# Side-chain changes in a minibinder for a Nudix hydrolase domain-containing protein

Target, a Nudix hydrolase domain-containing protein: MRYRACSLCIIKRGESILLEQFPEEDGIITFRPVGGTIEYGEDSKSAVIREVKEEINIDIIEPKLIGIIEHIFPWYGEIGHEYDFIYEASFSRMDNYNKNEFEGIEGEKKFIAVWKNLDDFEENLQYKLVPDGLYEMLTSGQISDIKHINTKDLLAFKGA

Starting minibinder: MYVTRLMLRKLAYMVKRRFPGKKPGESTLDEQKAAAKKVLFRFYSQEITDEEAEQFVRLADSRGFIEIAPQ

The two are predicted to dock like this:
């Protein structure tokens, strides 16, 4: 199976968003919003609520779809193909905004989620935000309509 | 090639990381092309050709982010 659908949750605290931090690999530290695979027969909104609860044991409210990223990328000599449904939501309980780290589990793997400002990804050259296209979606200005970002179109070696 | 300032900064970071004992101008074109391919693959999920890697490296050199050793 070479393609899948995922739901990912943007939760904001001031200028920061909550991101799962992956272990450093090859001098690069990768971050991703909390979320995961949309199961067969499950809609993307239900999936984002379920995944946040399963992974960090937090209830979210008012999930709103803000964009879809069609991510097509090289993957171990093959083509990776993923549809990422990007939701914005809030914590149900306000006291959760006081936590600086969230312990999580994804399958059998433990992780931490941390607050990062988008500026951190320009100031820290070792940092990578995934999926590809998310940084551009979040920094492109006010989102008034749902956007579809095809990552094949993001980095063209063309003049401005 | 649309190359951003951030991409050029990441190339400089990767060159320094891969060749930490080398001063500016001590890394060859071929060495820096390898770093360029890693930047585009690891940070931007792009596999680039040898020609594209050379274009990226030479642009970075012309803009002062890196320096290519003489052949």
């Amino acid at each position: 199976m070479r393609y899948r659908a995922c739901s990912l949750c943007i939760i904001k605290r001031g200028e920061s968003i909550l991101l799962e931090q992956f272990p450093e690999e090859d001098g690069i530290i990768t971050f991703r919003p909390v979320g995961g695979t949309i199961e067969y027969g499950e809609d993307s909104k239900s999936a984002v609520i379920r995944e946040v609860k399963e992974e960090i044991n937090i209830d979210i409210i008012e999930p709103k779809l803000i964009g879809i990223i069609e991510h097509i990328f090289p993957w171990y000599g093959e083509i990776g193909h993923e549809y990422d449904f990007i939701y914005e939501a809030s914590f149900s309980r306000m006291d959760n905004y006081n936590k600086n780290e969230f312990e999580g589990i994804e399958g059998e793997k433990k992780f931490i989620a941390v607050w990062k400002n988008l500026d951190d990804f320009e100031e820290n050259l070792q940092y990578k935000l995934v999926p590809d296209g998310l940084y551009e979606m979040l920094t492109s200005g006010q989102i008034s309509d749902i956007k579809h970002i095809n990552t094949k179109d993001l980095l063209a070696f063309k003049g401005a | 090639m649309y190359v951003t300032r951030l991409m050029l900064r990441k190339l400089a970071y990767m060159v320094k990381r891969r060749f930490p004992g080398k001063k500016p101008g001590e890394s060859t074109l071929d060495e820096q092309k390898a770093a360029a391919k890693k930047v585009l693959f690891r940070f931007y999920s792009q596999e680039i050709t040898d020609e594209e890697a050379e274009q990226f490296v030479r642009l970075a050199d012309s803009r002062g982010f890196i320096e290519i050793a003489p052949q």

Every structure described here is a model, and every gain, loss or neutral effect is a computed estimate rather than a measurement.

## M1→F

M1→F gave a large predicted loss against the starting design, which served as the parent sequence. The binder's N-terminal methionine had rested on target F157 and shared a backbone hydrogen bond with it. The candidate could not be placed reliably, perhaps because a rigid ring fitted less easily than flexible methionine.

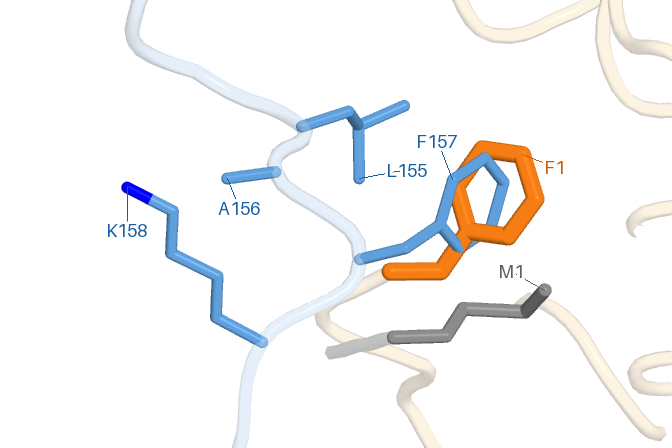
M1→F overlaid on the parent's pose near target A156, F157 and K158, with the old side chain gray, the new one orange and target residues blue. The close-ups each come from a single predicted structure, whose polar contacts are dashed; the discussion ignores those that don't recur across predictions.

## S45→G

The calculation strongly disfavored S45→G. In a binder loop, S45 had hydrogen-bonded to target D132. Glycine has no hydroxyl to offer that carboxylate and may also have loosened the loop; no dependable pose emerged.

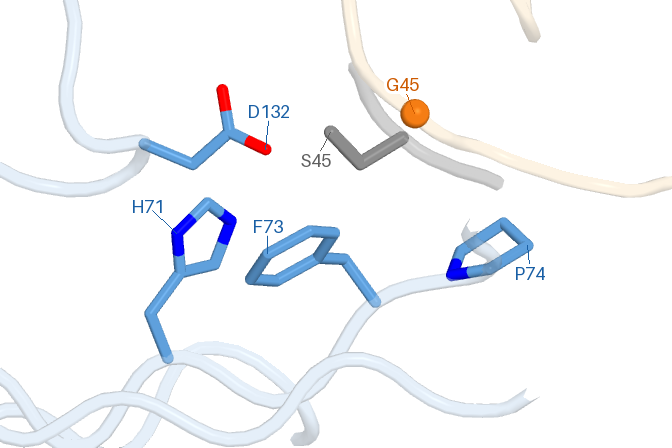
S45→G overlaid on the parent's pose near target F73 and D132.

## S45→Q

Computed binding went down with S45→Q, and the binder's placement became uncertain. Glutamine can donate hydrogen bonds, but its amide may have extended too far to replace serine at target D132.

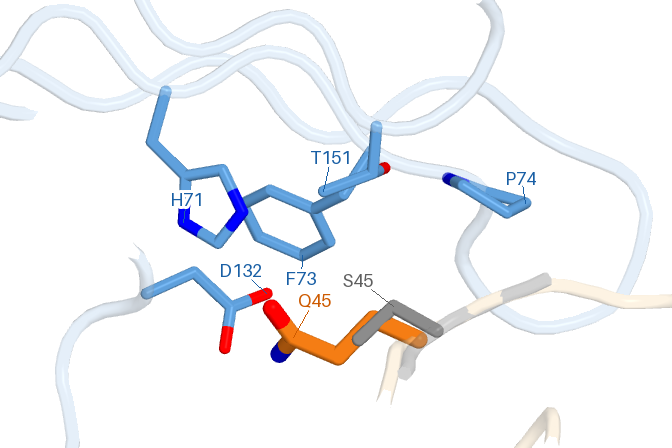
S45→Q with target H71, F73 and D132.

## Y13→G

Y13→G came out far behind in the prediction. From the binder's first helix, Y13 had hydrogen-bonded to the backbone of target G27 and lain against L125 and Q126. Glycine removed the side chain spanning these two target loops, a likely reason the model found no clear arrangement.

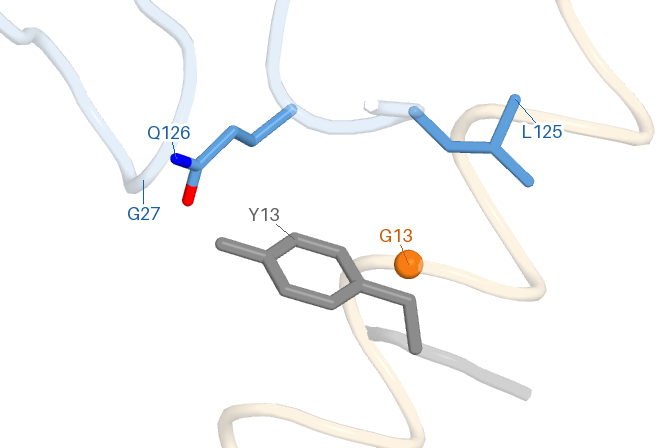
Y13→G with target G27, L125 and Q126.

## S45→D

S45→D was predicted to destabilize the complex severely, leaving the pose unresolved. Aspartate would set a negative charge beside target D132. Together, the three replacements suggested that serine's short, neutral hydrogen-bond donor suited this site.

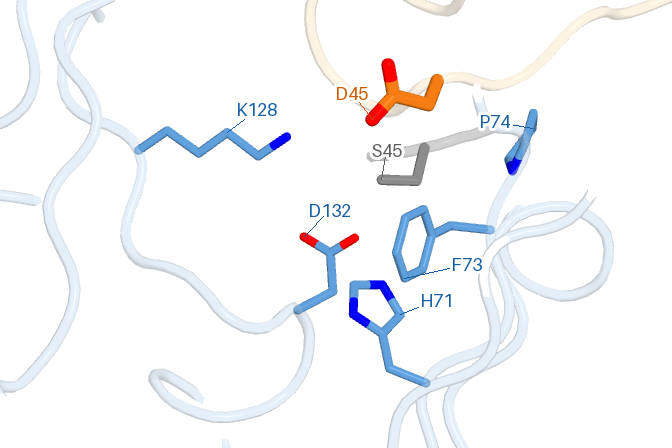
S45→D with target K128 and D132.

## L6→F

A large predicted loss followed L6→F. Leucine, in the binder's first helix, had leaned on target E122. Phenylalanine's larger, wholly nonpolar ring may have been a poor neighbor for that acidic residue, though no trustworthy pose was available to show it.

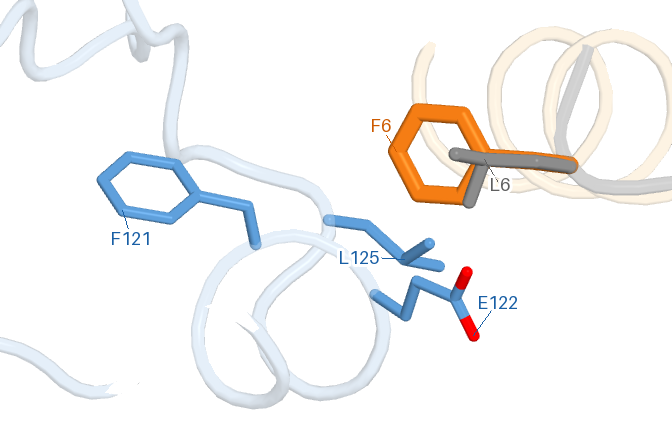
L6→F overlaid on the parent's pose near target F121, E122 and L125.

## Y44→D

With Y44→D, computed binding fell sharply and no credible pose remained. Y44, in the binder's second helix, had only grazed target K128 and D132, so its contacts did not explain the loss.

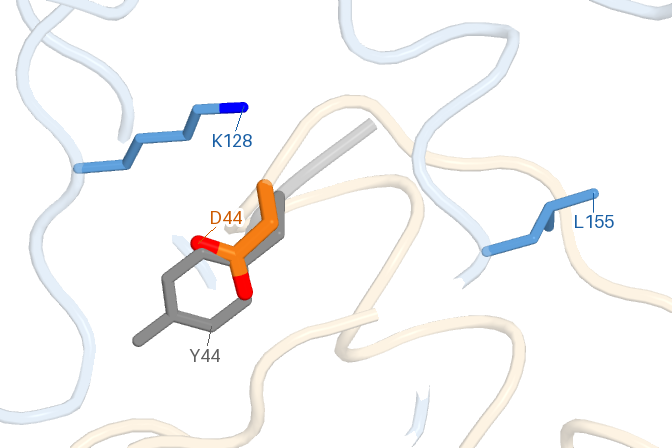
Y44→D with target K128 and L155.

## Y44→K

Y44→K was also heavily disfavored by the calculation, again without a settled pose. Since both charges fared poorly, the tyrosine may have supported the binder's own structure more than it engaged the target.

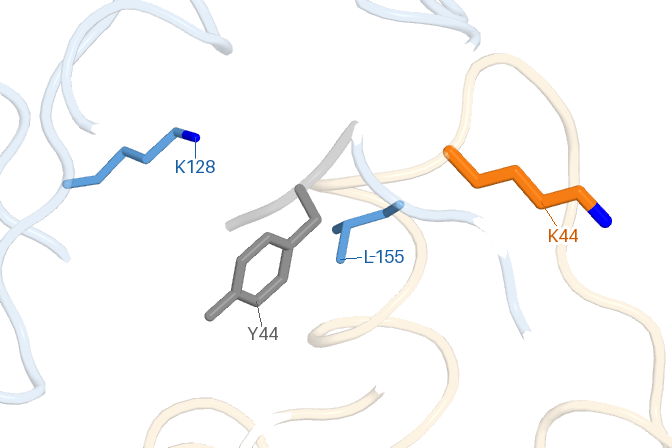
Y44→K overlaid on the parent's pose near target K128 and L155.

## M1→Y

M1→Y came out behind in the prediction. Unlike methionine on target F157, tyrosine held no persistent contact, and the interface shifted. Binder L6 and M7 met target Y135 and L154, respectively, while binder K10 traded its hydrogen bond to the L125 backbone for one to F121. Binder Y13 lost its hydrogen bond to target G27, and binder R17 lost touch with that glycine. Neither aromatic ring appeared to replace methionine well.

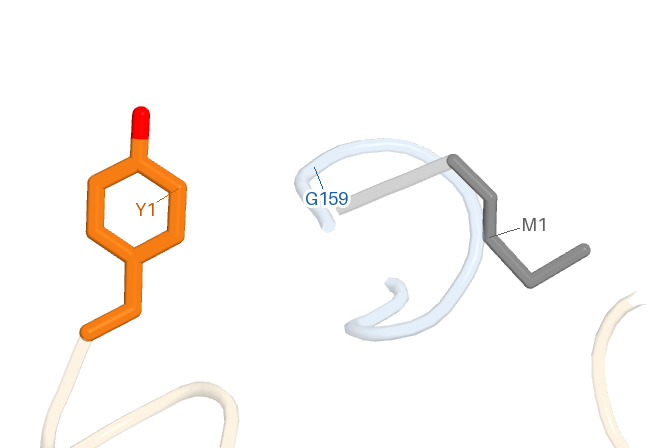
M1→Y near target G159, with the old binder overlaid on the new pose.

## Y13→S

The prediction showed a large loss for Y13→S, with no reliable placement. Serine kept a hydroxyl, but was probably too short to reach target G27 or cover L125 and Q126. As with glycine, the missing ring seemed decisive.

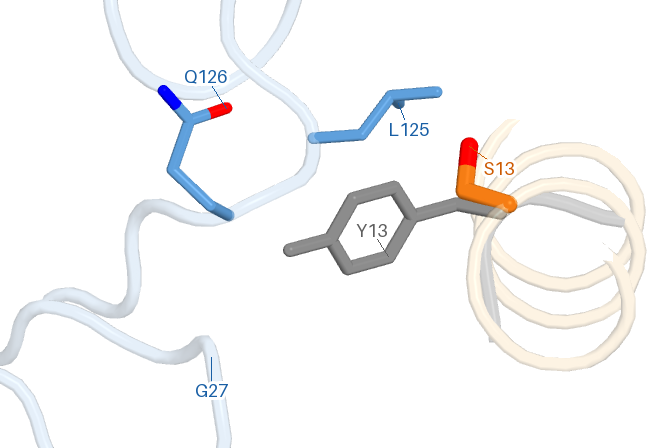
Y13→S overlaid on the parent's pose near target G27, L125 and Q126.

## R42→Q

R42→Q was predicted to destabilize the complex greatly. From the binder's second helix, arginine had formed a salt bridge with target D26, hydrogen-bonded to the E25 backbone and rested against I28. Shorter, neutral glutamine could not supply the charge pairing, which may be why the pose became doubtful.

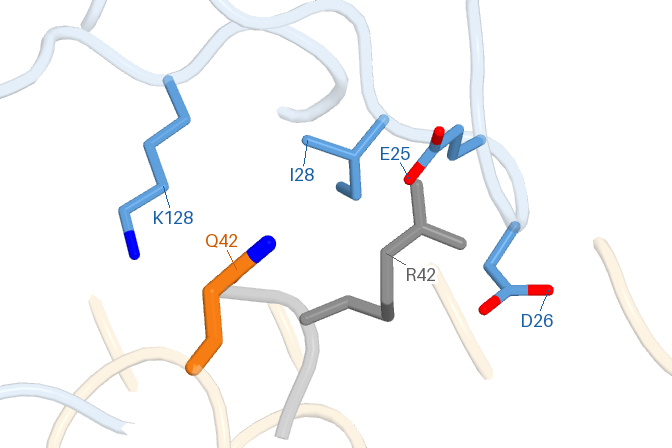
R42→Q with target E25, D26 and I28.

## F43→Y

Computed binding dropped steeply with F43→Y. Also in the binder's second helix, F43 had nestled against target I28 and K128, with a backbone hydrogen bond to the latter. The added hydroxyl may have lacked room or a polar partner, but the model was too uncertain to tell.

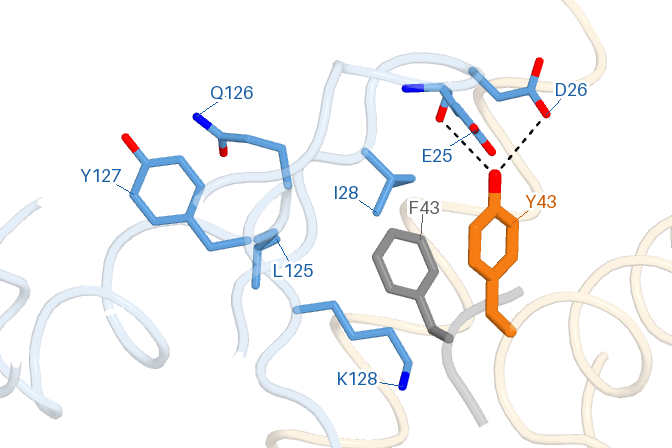
F43→Y with target I28, Q126 and K128.

## L6→H

L6→H gave a predicted gain and became the parent sequence. Histidine lay against target E122, as leucine had. Elsewhere, binder F41 gained contact with target Y76, while binder R9 lost its hydrogen bond to the E122 backbone and binder Q46 drew away from target L155. A ring smaller and more polar than phenylalanine's may have suited the glutamate, although these mixed contact changes did not establish a cause.

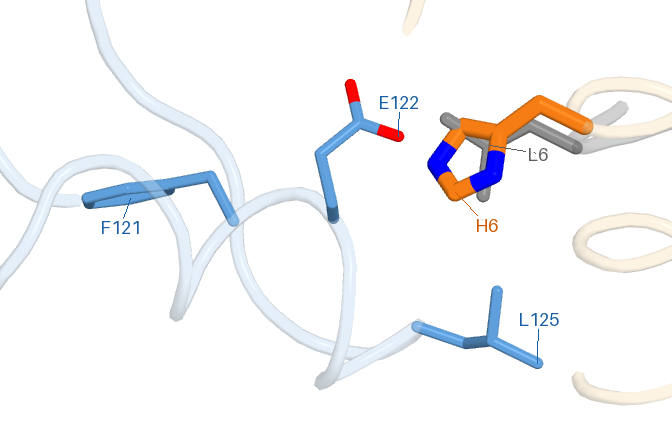
L6→H with target F121, E122 and L125.

## K10→I

K10→I finished far behind the new parent sequence in the prediction and lacked a convincing pose. Lysine had reached from the binder's first helix to hydrogen-bond with the backbone of target L125 and Y127. Isoleucine's short hydrocarbon side chain cannot make such bonds, which probably accounted for the loss.

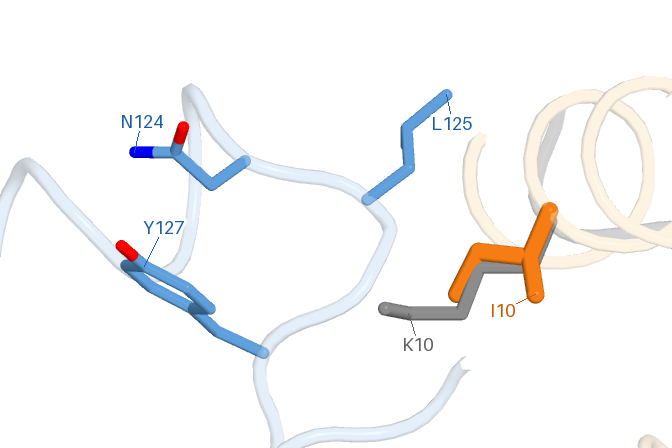
K10→I overlaid on the parent's pose near target L125 and Y127.

## R17→Y

The calculation favored R17→Y, which joined H6 in the parent sequence. Arginine, in the binder's first helix, had touched target G27 and formed a salt bridge with E24. Tyrosine gave up that bridge but lay against D26 and G27 and hydrogen-bonded to the G27 backbone. Glycine leaves the main chain exposed, so a flat ring bearing a hydroxyl may have matched this loop better than a flexible charge.

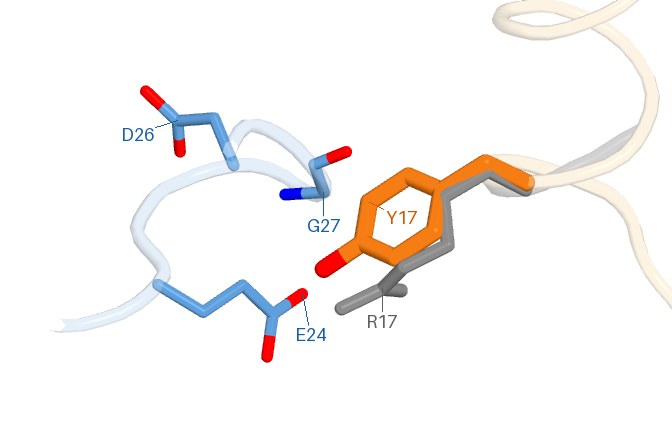
R17→Y with target E24, D26 and G27.

## V3→I

V3→I left computed binding essentially unchanged and was not kept. Valine, in the binder's N-terminal loop, had touched target F157, whereas isoleucine made no lasting contact. That interaction therefore appeared to contribute little.

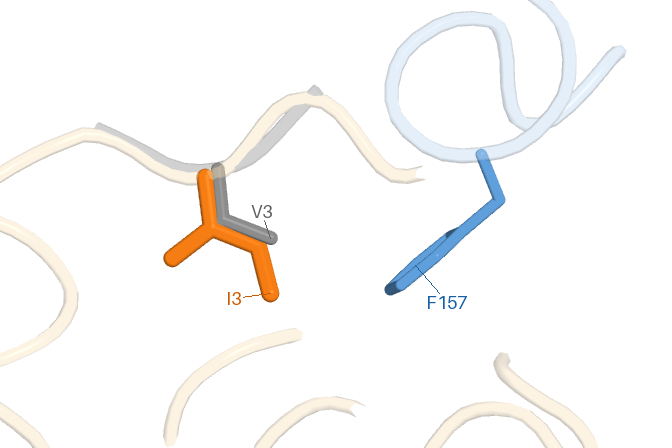
V3→I with target F157.

## Q46→G

Q46→G brought a large predicted loss and an ill-defined pose. This binder loop residue had only brushed target P74, L155 and F157, so lost contacts were an unlikely explanation. Glycine may instead have made the loop carrying S45 too flexible.

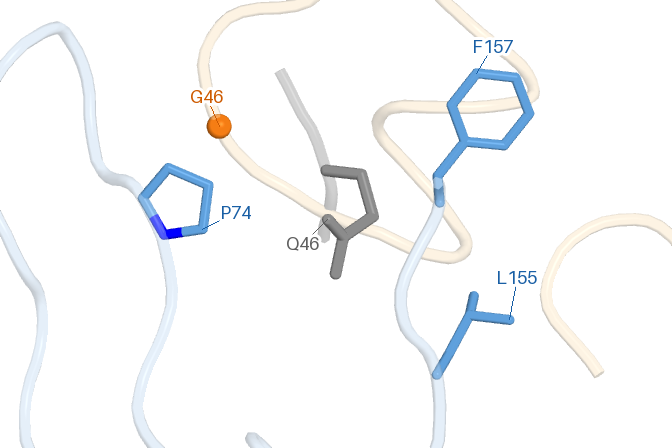
Q46→G overlaid on the parent's pose near target P74, L155 and F157.

## Q46→V

The prediction put Q46→V about level with the parent sequence, which was retained. Valine made a nonpolar contact with target L155 where glutamine had scarcely reached, without a net computed benefit. Read alongside glycine, this suggested that the position needed a side chain, though not necessarily an amide.

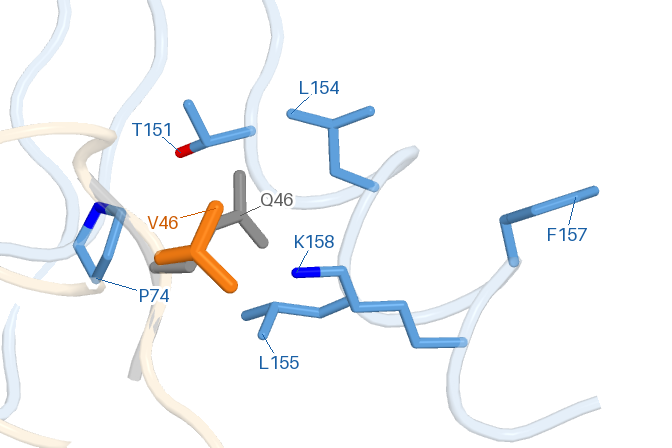
Q46→V with target P74, L155 and F157.

## The resulting design

The best design combined L6→H and R17→Y. It showed a large predicted gain over the start, and its interface was modelled with confidence.

Final minibinder: MYVTRHMLRKLAYMVKYRFPGKKPGESTLDEQKAAAKKVLFRFYSQEITDEEAEQFVRLADSRGFIEIAPQ

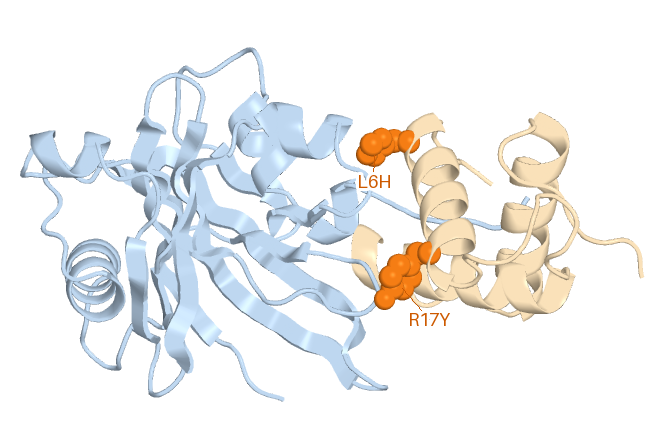
The whole final complex, with the target pale blue, the binder pale orange and the changed side chains, H6 and Y17, as orange spheres.

## What the predictions favor against this target

Along the binder's first helix, the predictions favored histidine at position 6 beside target E122, a long hydrogen-bond donor at 10 for the L125 and Y127 backbone, and tyrosines at 13 and 17 for the G27 backbone and its surroundings. In the second helix and following loop, they favored arginine at 42 for target D26, phenylalanine at 43 against I28 and K128, and serine at 45 for D132.

Target F157 gathered a largely nonpolar cluster of binder residues, including M1, M7, L40, I48 and F56. Of these only M1 was varied, and methionine was preferred to aromatic rings. Binder position 3 tolerated isoleucine and position 46 valine, without predicted benefit.

The calculations argued against phenylalanine at binder position 6, shortening the side chains at 10 or 13, removing the charge at 42, adding a hydroxyl at 43, and placing glutamine or aspartate at 45. They also disfavored glycine at 45 or 46 and a charge at 44, a reminder that residues with little target contact can still matter to the predicted complex.